Researcher: How does a small binder grip a site where exposed backbone and nonpolar patches lie beside charged arginines? That is the problem this DUF6194 domain-containing protein poses for a 65-residue minibinder.

The target is: MTIDEITDFVSALEGVLAVRPGPGDGSPEIGWGDTFFYHAPDGVVPTAAQPFATIVTKDHPGDAASRLDRPDTFRVNVAAGREEFIRRTGRAPRDPAAGGDPGAGDTVLAHPVYGSLGWLAVVNPGRRTDTALRELLRHAHHLARARHDRRRGTATGDGGPQG

The starting binder is: MKREEIIEEFKKLAKEALKKSKSPWAQYYFFEKLQIFRIENIPEDDVDEYFDLAMDLFEEVAAEQ

Modeller: Every structure and binding effect discussed here is computed, not measured. In the starting model, the binder's second helix lies mainly against target loops, while acidic residues on its third helix pair with target arginines.

Researcher: Binder Gln27 hydrogen-bonds to the target's Pro46 backbone and touches Thr47, while binder Met55 meets target Ala48 and Arg151. Is Gln27Gly with Met55Ile favourable or unfavourable?

Modeller: Strongly unfavourable, by prediction, so the starting design stays. No reliable bound arrangement emerges, leaving no contacts to show which change is responsible.

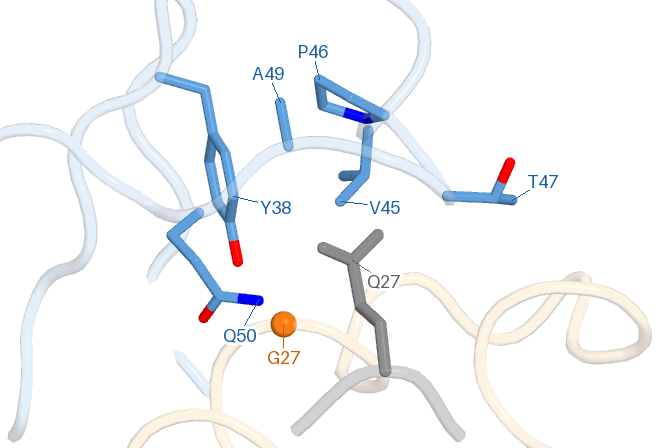
Gln27Gly near target Pro46 and Thr47, with the old side chain gray, the new residue orange and target residues blue. Dashes in these pictures mark polar contacts in a single prediction; the text counts only contacts that most of the models share.

Researcher: Would you keep or drop Gln27Glu alone, which alters that same contact with target Pro46 and Thr47?

Modeller: Drop it; predicted binding suffers. Glu27 still touches target Thr47 but loses the backbone bond, and binder Trp25 leaves target Val19. A carboxylate cannot donate a hydrogen bond, and its charge probably sits poorly beside a backbone carbonyl.

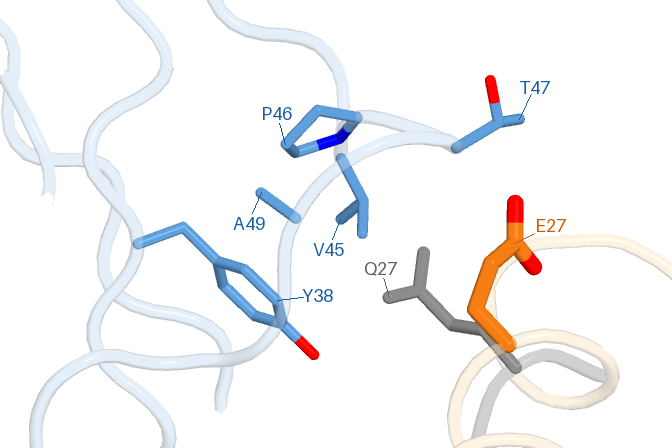
Gln27Glu beside target Tyr38, Pro46 and Thr47.

Researcher: Binder Ser21 bonds to the target's Gly26 backbone, Ile39 touches target Tyr114 and Leu117, Phe51 meets target Gln50 and Arg147, and Asp56 pairs with target Arg151. Is binding preserved, improved or reduced after Ser21Asp, Ile39Val, Phe51Tyr and Asp56Glu?

Modeller: Greatly reduced in the prediction, so all are discarded. The binder cannot be placed with confidence, and the four effects cannot be separated.

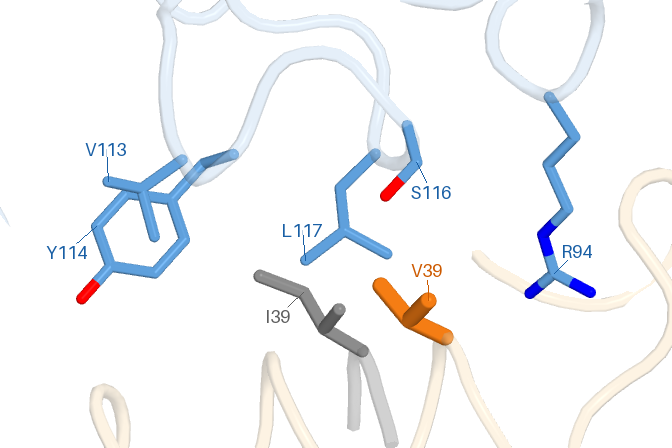
Ile39Val near target Tyr114 and Leu117.

Researcher: Ile42, in a binder loop, bonds through its backbone to target Arg94. Does Ile42Val tend to improve or spoil binding?

Modeller: It seems to do neither in the model, so Ile42 stays. Valine keeps the bond, as one might expect for a main-chain interaction.

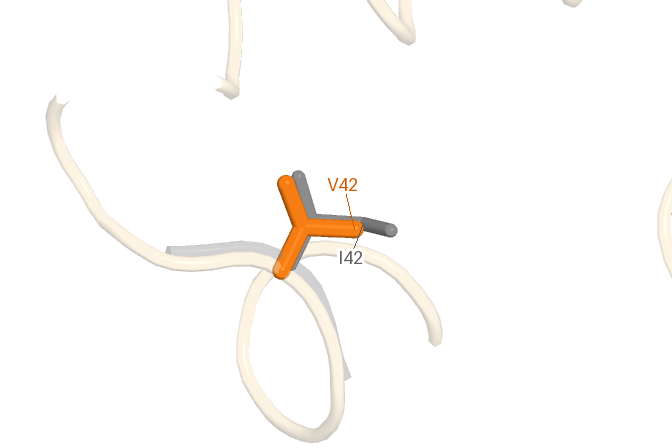
Ile42Val, with no target residue close enough to be drawn.

Researcher: Binder Glu32 grazes target Tyr114, and Gln35 bonds to target Gln50 while touching Tyr114 and Leu117. Binder Met55 and Asp56 both meet target Arg151. What do you predict for Glu32Asp, Gln35Arg, Met55Phe and Asp56Gly?

Modeller: Complex formation is predicted to be heavily disfavoured, with no dependable placement, so the set is dropped. Glycine cannot make the salt bridge and may loosen the helix, but no single change can be blamed.

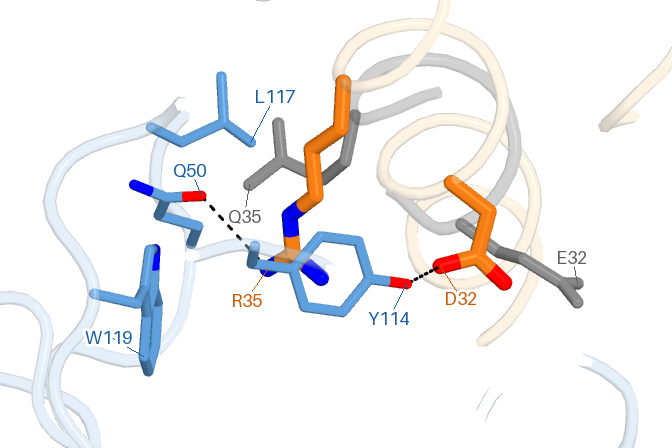
Gln35Arg and Glu32Asp near target Gln50, Tyr114 and Leu117.

Researcher: Characterise Ile42Asp, back at the binder residue whose backbone bonds to target Arg94.

Modeller: Unfavourable: computed binding suffers, and Ile42 stays. The bond survives and salt bridges appear elsewhere, but binder Glu44 loses its packing against target Pro93 and Arg94, and binder Val47 leaves target Leu117. A nonpolar residue here may help position the loop and the following helix.

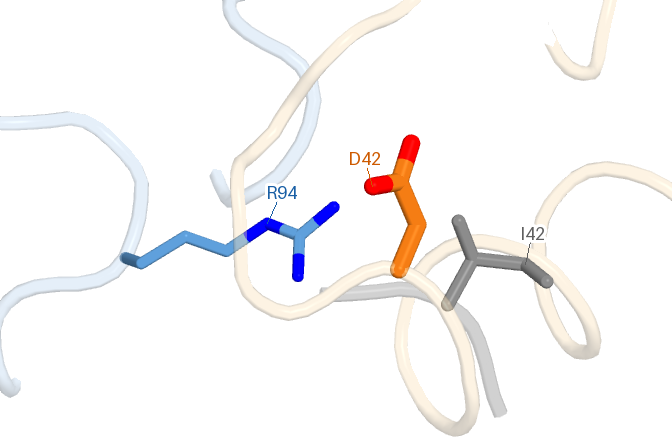
Ile42Asp beside target Arg94.

Researcher: Binder Ser23, in a loop, only brushes target Thr47, and Ile36, on the second helix, skims target Val113 and Tyr114. Is Ser23Ile with Ile36Met favourable or unfavourable?

Modeller: Favourable, by prediction, making this the best design so far. Both residues remain at the fringe of the target, so the contacts don't explain the gain.

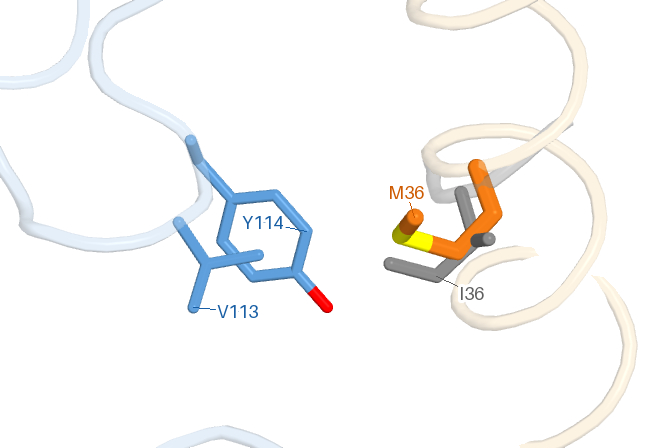
Ile36Met near target Val113 and Tyr114.

Researcher: The binder's new Ile23 hardly reaches target Thr47. Would you keep or drop Ile23Thr?

Modeller: Keep it; modelled binding improves. Thr23 settles against target Thr47. Binder Gln27 adds a bond to the target's Ala49 backbone, Phe31 reaches target Ala48, and Asp48 pairs with target Arg147. A compact, partly polar side chain may let the neighbouring helix seat more closely.

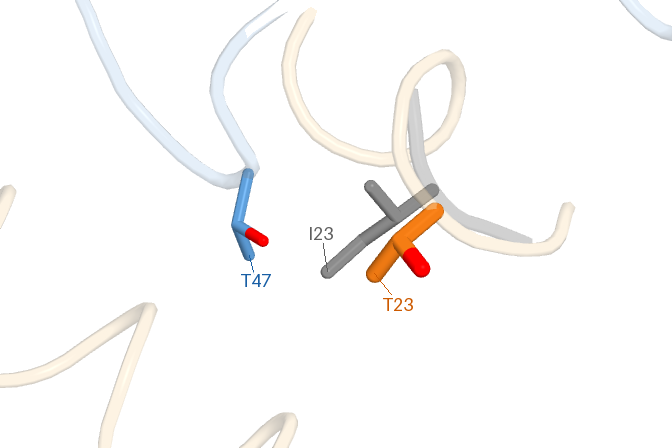
Ile23Thr beside target Thr47.

Researcher: Binder Pro24 rests on target Val45, and Ala62 on the third helix grazes target Thr47. Do Pro24His and Ala62Met preserve, improve or reduce binding?

Modeller: It is predicted to be preserved, and neither is adopted. His24 keeps the Val45 contact and Met62 reaches Thr47, but binder Thr23 leaves Thr47 and Gln27 loses its bond to target Ala49. Gains and losses may cancel.

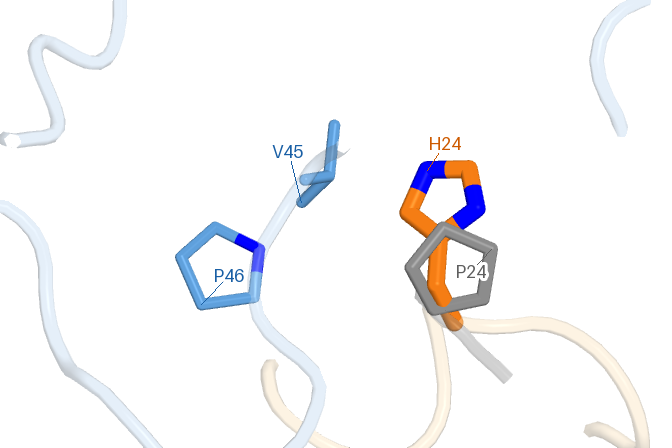
Pro24His near target Val45 and Pro46.

Researcher: Binder Tyr28 touches target Pro28. The backbones of binder Arg38 and Ile42 bond to target Arg94, and Met55 lies against target Ala48, Ala49, Arg147 and Arg151. Do Tyr28Phe, Arg38Leu, Ile42Gln and Met55Leu tend to improve or spoil binding?

Modeller: They tend to spoil it in the model, so they are dropped. Phe28 adds contacts with target Pro21 and Phe36, but both Arg94 bonds go, although binder Pro43 supplies another. Binder Gln35 also loses its bond to target Gln50, and Glu44 its salt bridge to target Arg82. These polar losses plausibly outweigh the added packing.

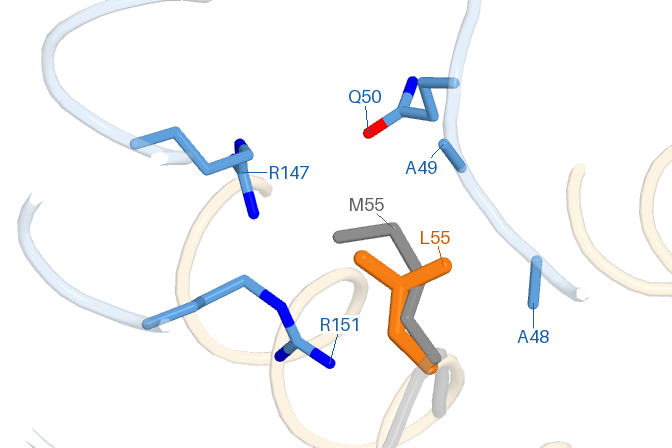
Met55Leu among target Ala48, Ala49, Arg147 and Arg151.

Researcher: Binder Ile39 touches target Leu117, and Phe58 covers target Thr47 and Ala48. Predict the outcome of Ile39Met with Phe58Asn.

Modeller: Complex formation is predicted to be strongly disfavoured, so neither stays. Met39 adds target Val113 and Tyr114, and Asn58 bonds to the Thr47 backbone, yet binder Thr23, Gln27 and Phe31 each lose a contact along that Thr47 loop. Removing its nonpolar cover may be the cause, though the changes aren't separated.

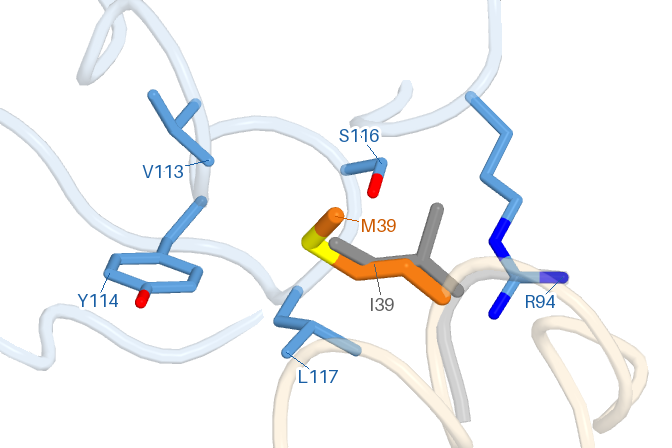
Ile39Met near target Val113, Tyr114 and Leu117.

Researcher: Binder Asp52 pairs with target Arg147 and Arg150, while Phe58 still covers target Thr47 and Ala48. Characterise Asp52Glu with Phe58Glu.

Modeller: Very unfavourable: predicted binding falls sharply, and the pair is discarded. No trustworthy complex emerges. A charge against target Ala48 could be costly, as could a longer reach to the arginines.

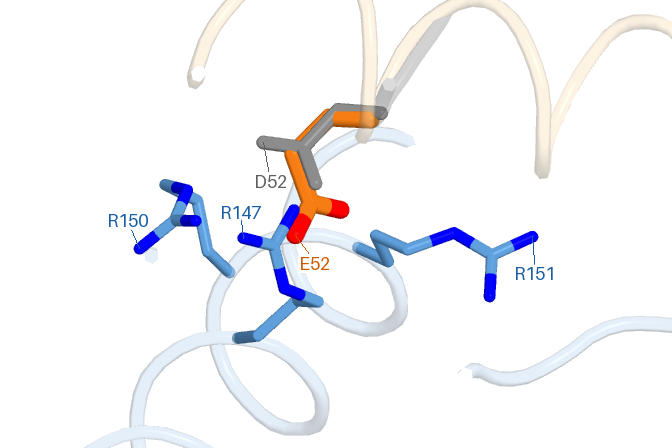
Asp52Glu laid onto the earlier design's pose, near target Arg147, Arg150 and Arg151.

Researcher: Binder Arg38 touches target Leu117 besides bonding to Arg94, and Met55 spans target Ala48, Ala49, Arg147 and Arg151. Is Arg38Leu with Met55Val favourable or unfavourable?

Modeller: Favourable in the prediction, and both carry forward. Leu38 keeps the backbone bond and Val55 touches Ala48 and Arg151, although binder Asp52 loses target Arg150. The contacts don't explain the gain; removing a positive charge near target Arg94 might contribute.

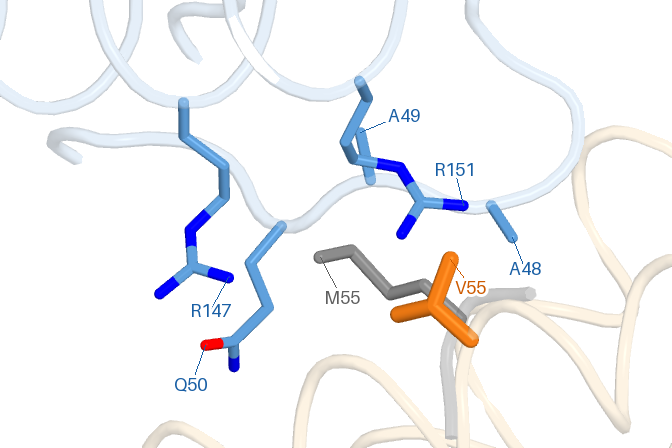
Met55Val near target Ala48 and Arg151.

Researcher: Binder Gln35 bonds to target Gln50 and lies against Tyr114 and Leu117. Would you keep or drop Gln35Arg alone?

Modeller: Keep it; computed binding improves. Arg35 has the same partners, while binder Glu59 gains target Ala48 and Asp48 loses target Arg147. Arginine's longer stem may fit the nonpolar patch better while its tip bonds to Gln50. This change was also in a set that fared very badly, so a group's result says little about each member.

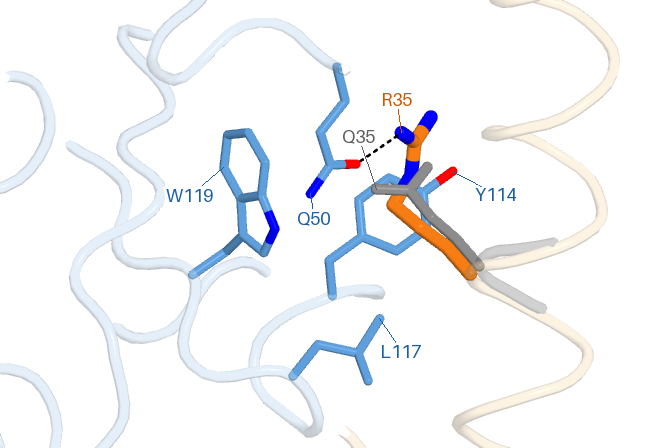
Gln35Arg beside target Gln50, Tyr114 and Leu117.

Researcher: Binder Phe31 sits against target Ala48, Ala49 and Gln50, and the Leu38 backbone bonds to target Arg94. Is binding preserved, improved or reduced after Phe31Trp and Leu38Met?

Modeller: Reduced, by prediction, so both are dropped. Met38 keeps its bond. Trp31 bonds to the Ala48 backbone but leaves Ala49, binder Gln27 swaps its Ala49 bond for one to target Tyr38, and binder Trp25 and Ile39 lose some packing. The larger ring may be shifting the helix.

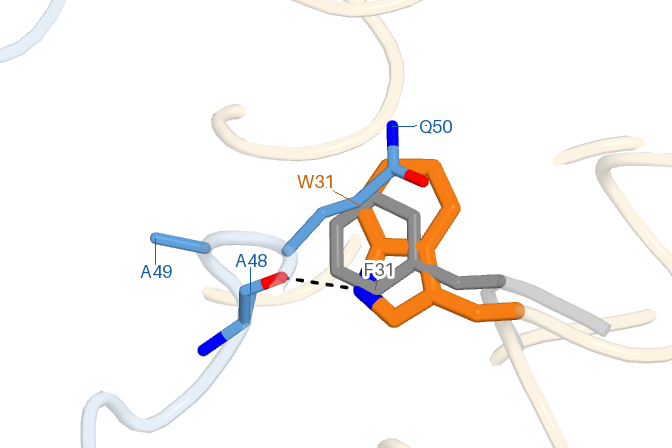
Phe31Trp beside target Ala48, Ala49 and Gln50.

Researcher: Binder Asn41, Glu49 and Ala62 make no lasting target contact, while Phe58 covers target Thr47 and Ala48. Do Asn41Glu, Glu49Tyr, Phe58Leu and Ala62Leu tend to improve or spoil binding?

Modeller: They tend to improve modelled binding, and all four join the best design so far. Leu58 covers Ala48, Leu62 takes Thr47, and binder Gln27 gains a bond to target Tyr38. Two leucines may fit this loop better than one ring, though Glu41 and Tyr49, still without steady contacts, could help indirectly.

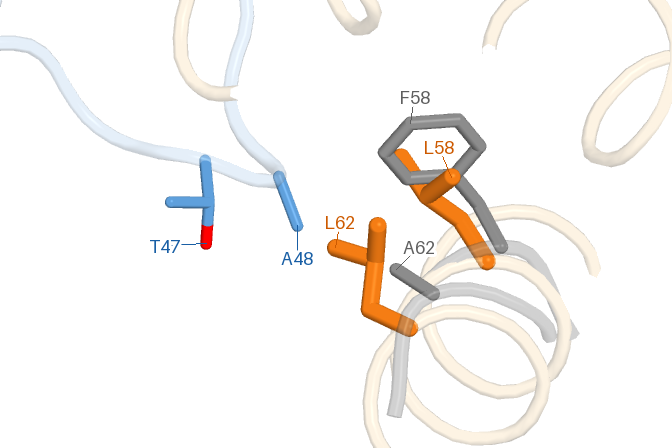
Phe58Leu and Ala62Leu beside target Thr47 and Ala48.

Researcher: Binder Gln27 now bonds to target Tyr38 and the Pro46 and Ala49 backbones, and Val55 touches target Arg151. Predict the outcome of Gln27Gly with Val55Ile.

Modeller: Complex formation is predicted to be about unchanged, so neither is adopted. Gly27 loses those bonds, but Ile55 adds target Ala48 and binder Trp25 gains target Pro21 and a bond to the Asp25 backbone, perhaps compensating. The same two residues fared far worse in the starting design, which suggests that tolerance depends on the surrounding interface.

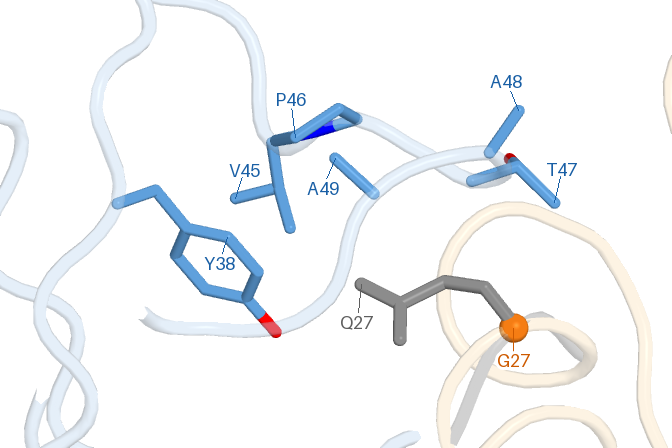
Gln27Gly near target Tyr38, Pro46, Thr47 and Ala49.

Researcher: Binder Phe31 contacts target Ala48, Ala49 and Gln50, and Leu62 touches target Thr47. Characterise Phe31Leu with Leu62Ala.

Modeller: Neutral: predicted binding is essentially unaltered, and the best design so far stands. Leu31 retains only Gln50, Ala62 has no stable contact, and binder Trp25 shifts toward target Pro21 and Asp25. The contacts don't clearly explain why the lost packing costs so little.

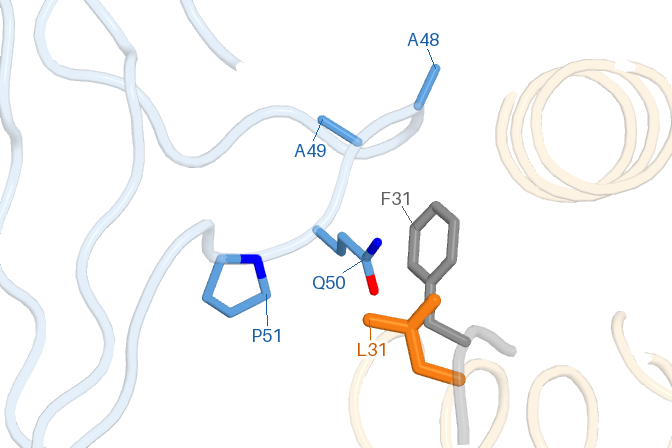
Phe31Leu near target Ala48, Ala49 and Gln50.

Researcher: Which design is best overall?

Modeller: The one carrying Ser23Thr, Gln35Arg, Ile36Met, Arg38Leu, Asn41Glu, Glu49Tyr, Met55Val, Phe58Leu and Ala62Leu. It is predicted to bind far better than the start, with a confidently modelled interface.

Its sequence is: MKREEIIEEFKKLAKEALKKSKTPWAQYYFFEKLRMFLIEEIPEDDVDYYFDLAVDLLEEVLAEQ

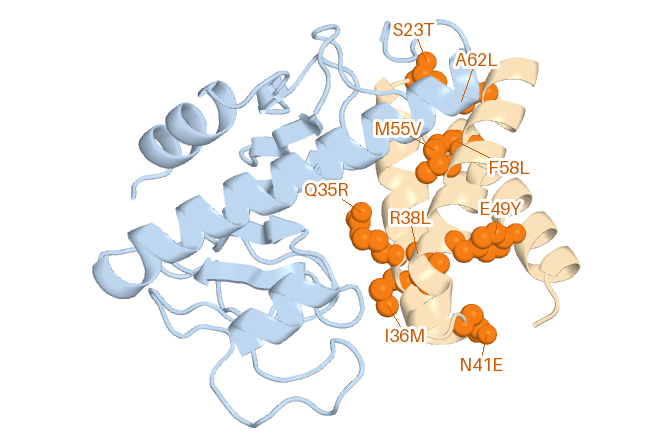
The whole final complex, with the target pale blue, the binder pale orange and side chains that differ from the start as orange spheres.

Researcher: What does this target want from a binder?

Modeller: The predictions favour a second helix with aromatic Trp25 and Tyr28 over target Pro28 and Phe36, and nonpolar Ile39 against target Tyr114 and Leu117. Binder Thr23 beside target Thr47 and Arg35 reaching target Gln50 have the clearest support, since each helps as a single change.

Around the target loop from Pro46 to Gln50, they favour an uncharged binder residue at 27, with glutamine supplying hydrogen bonds, and moderately sized nonpolar side chains at 31, 55 and 58. The best model also offers target Arg94 backbone bonds from binder positions 38 and 42, and pairs acidic Glu44, Asp52, Asp56 and Glu59 with target Arg82, Arg147 and Arg151.

The predictions disfavour a negative charge at binder positions 27 and 42. Polar residues at 58 and tryptophan at 31 also look worth avoiding, though that evidence comes only from combined changes.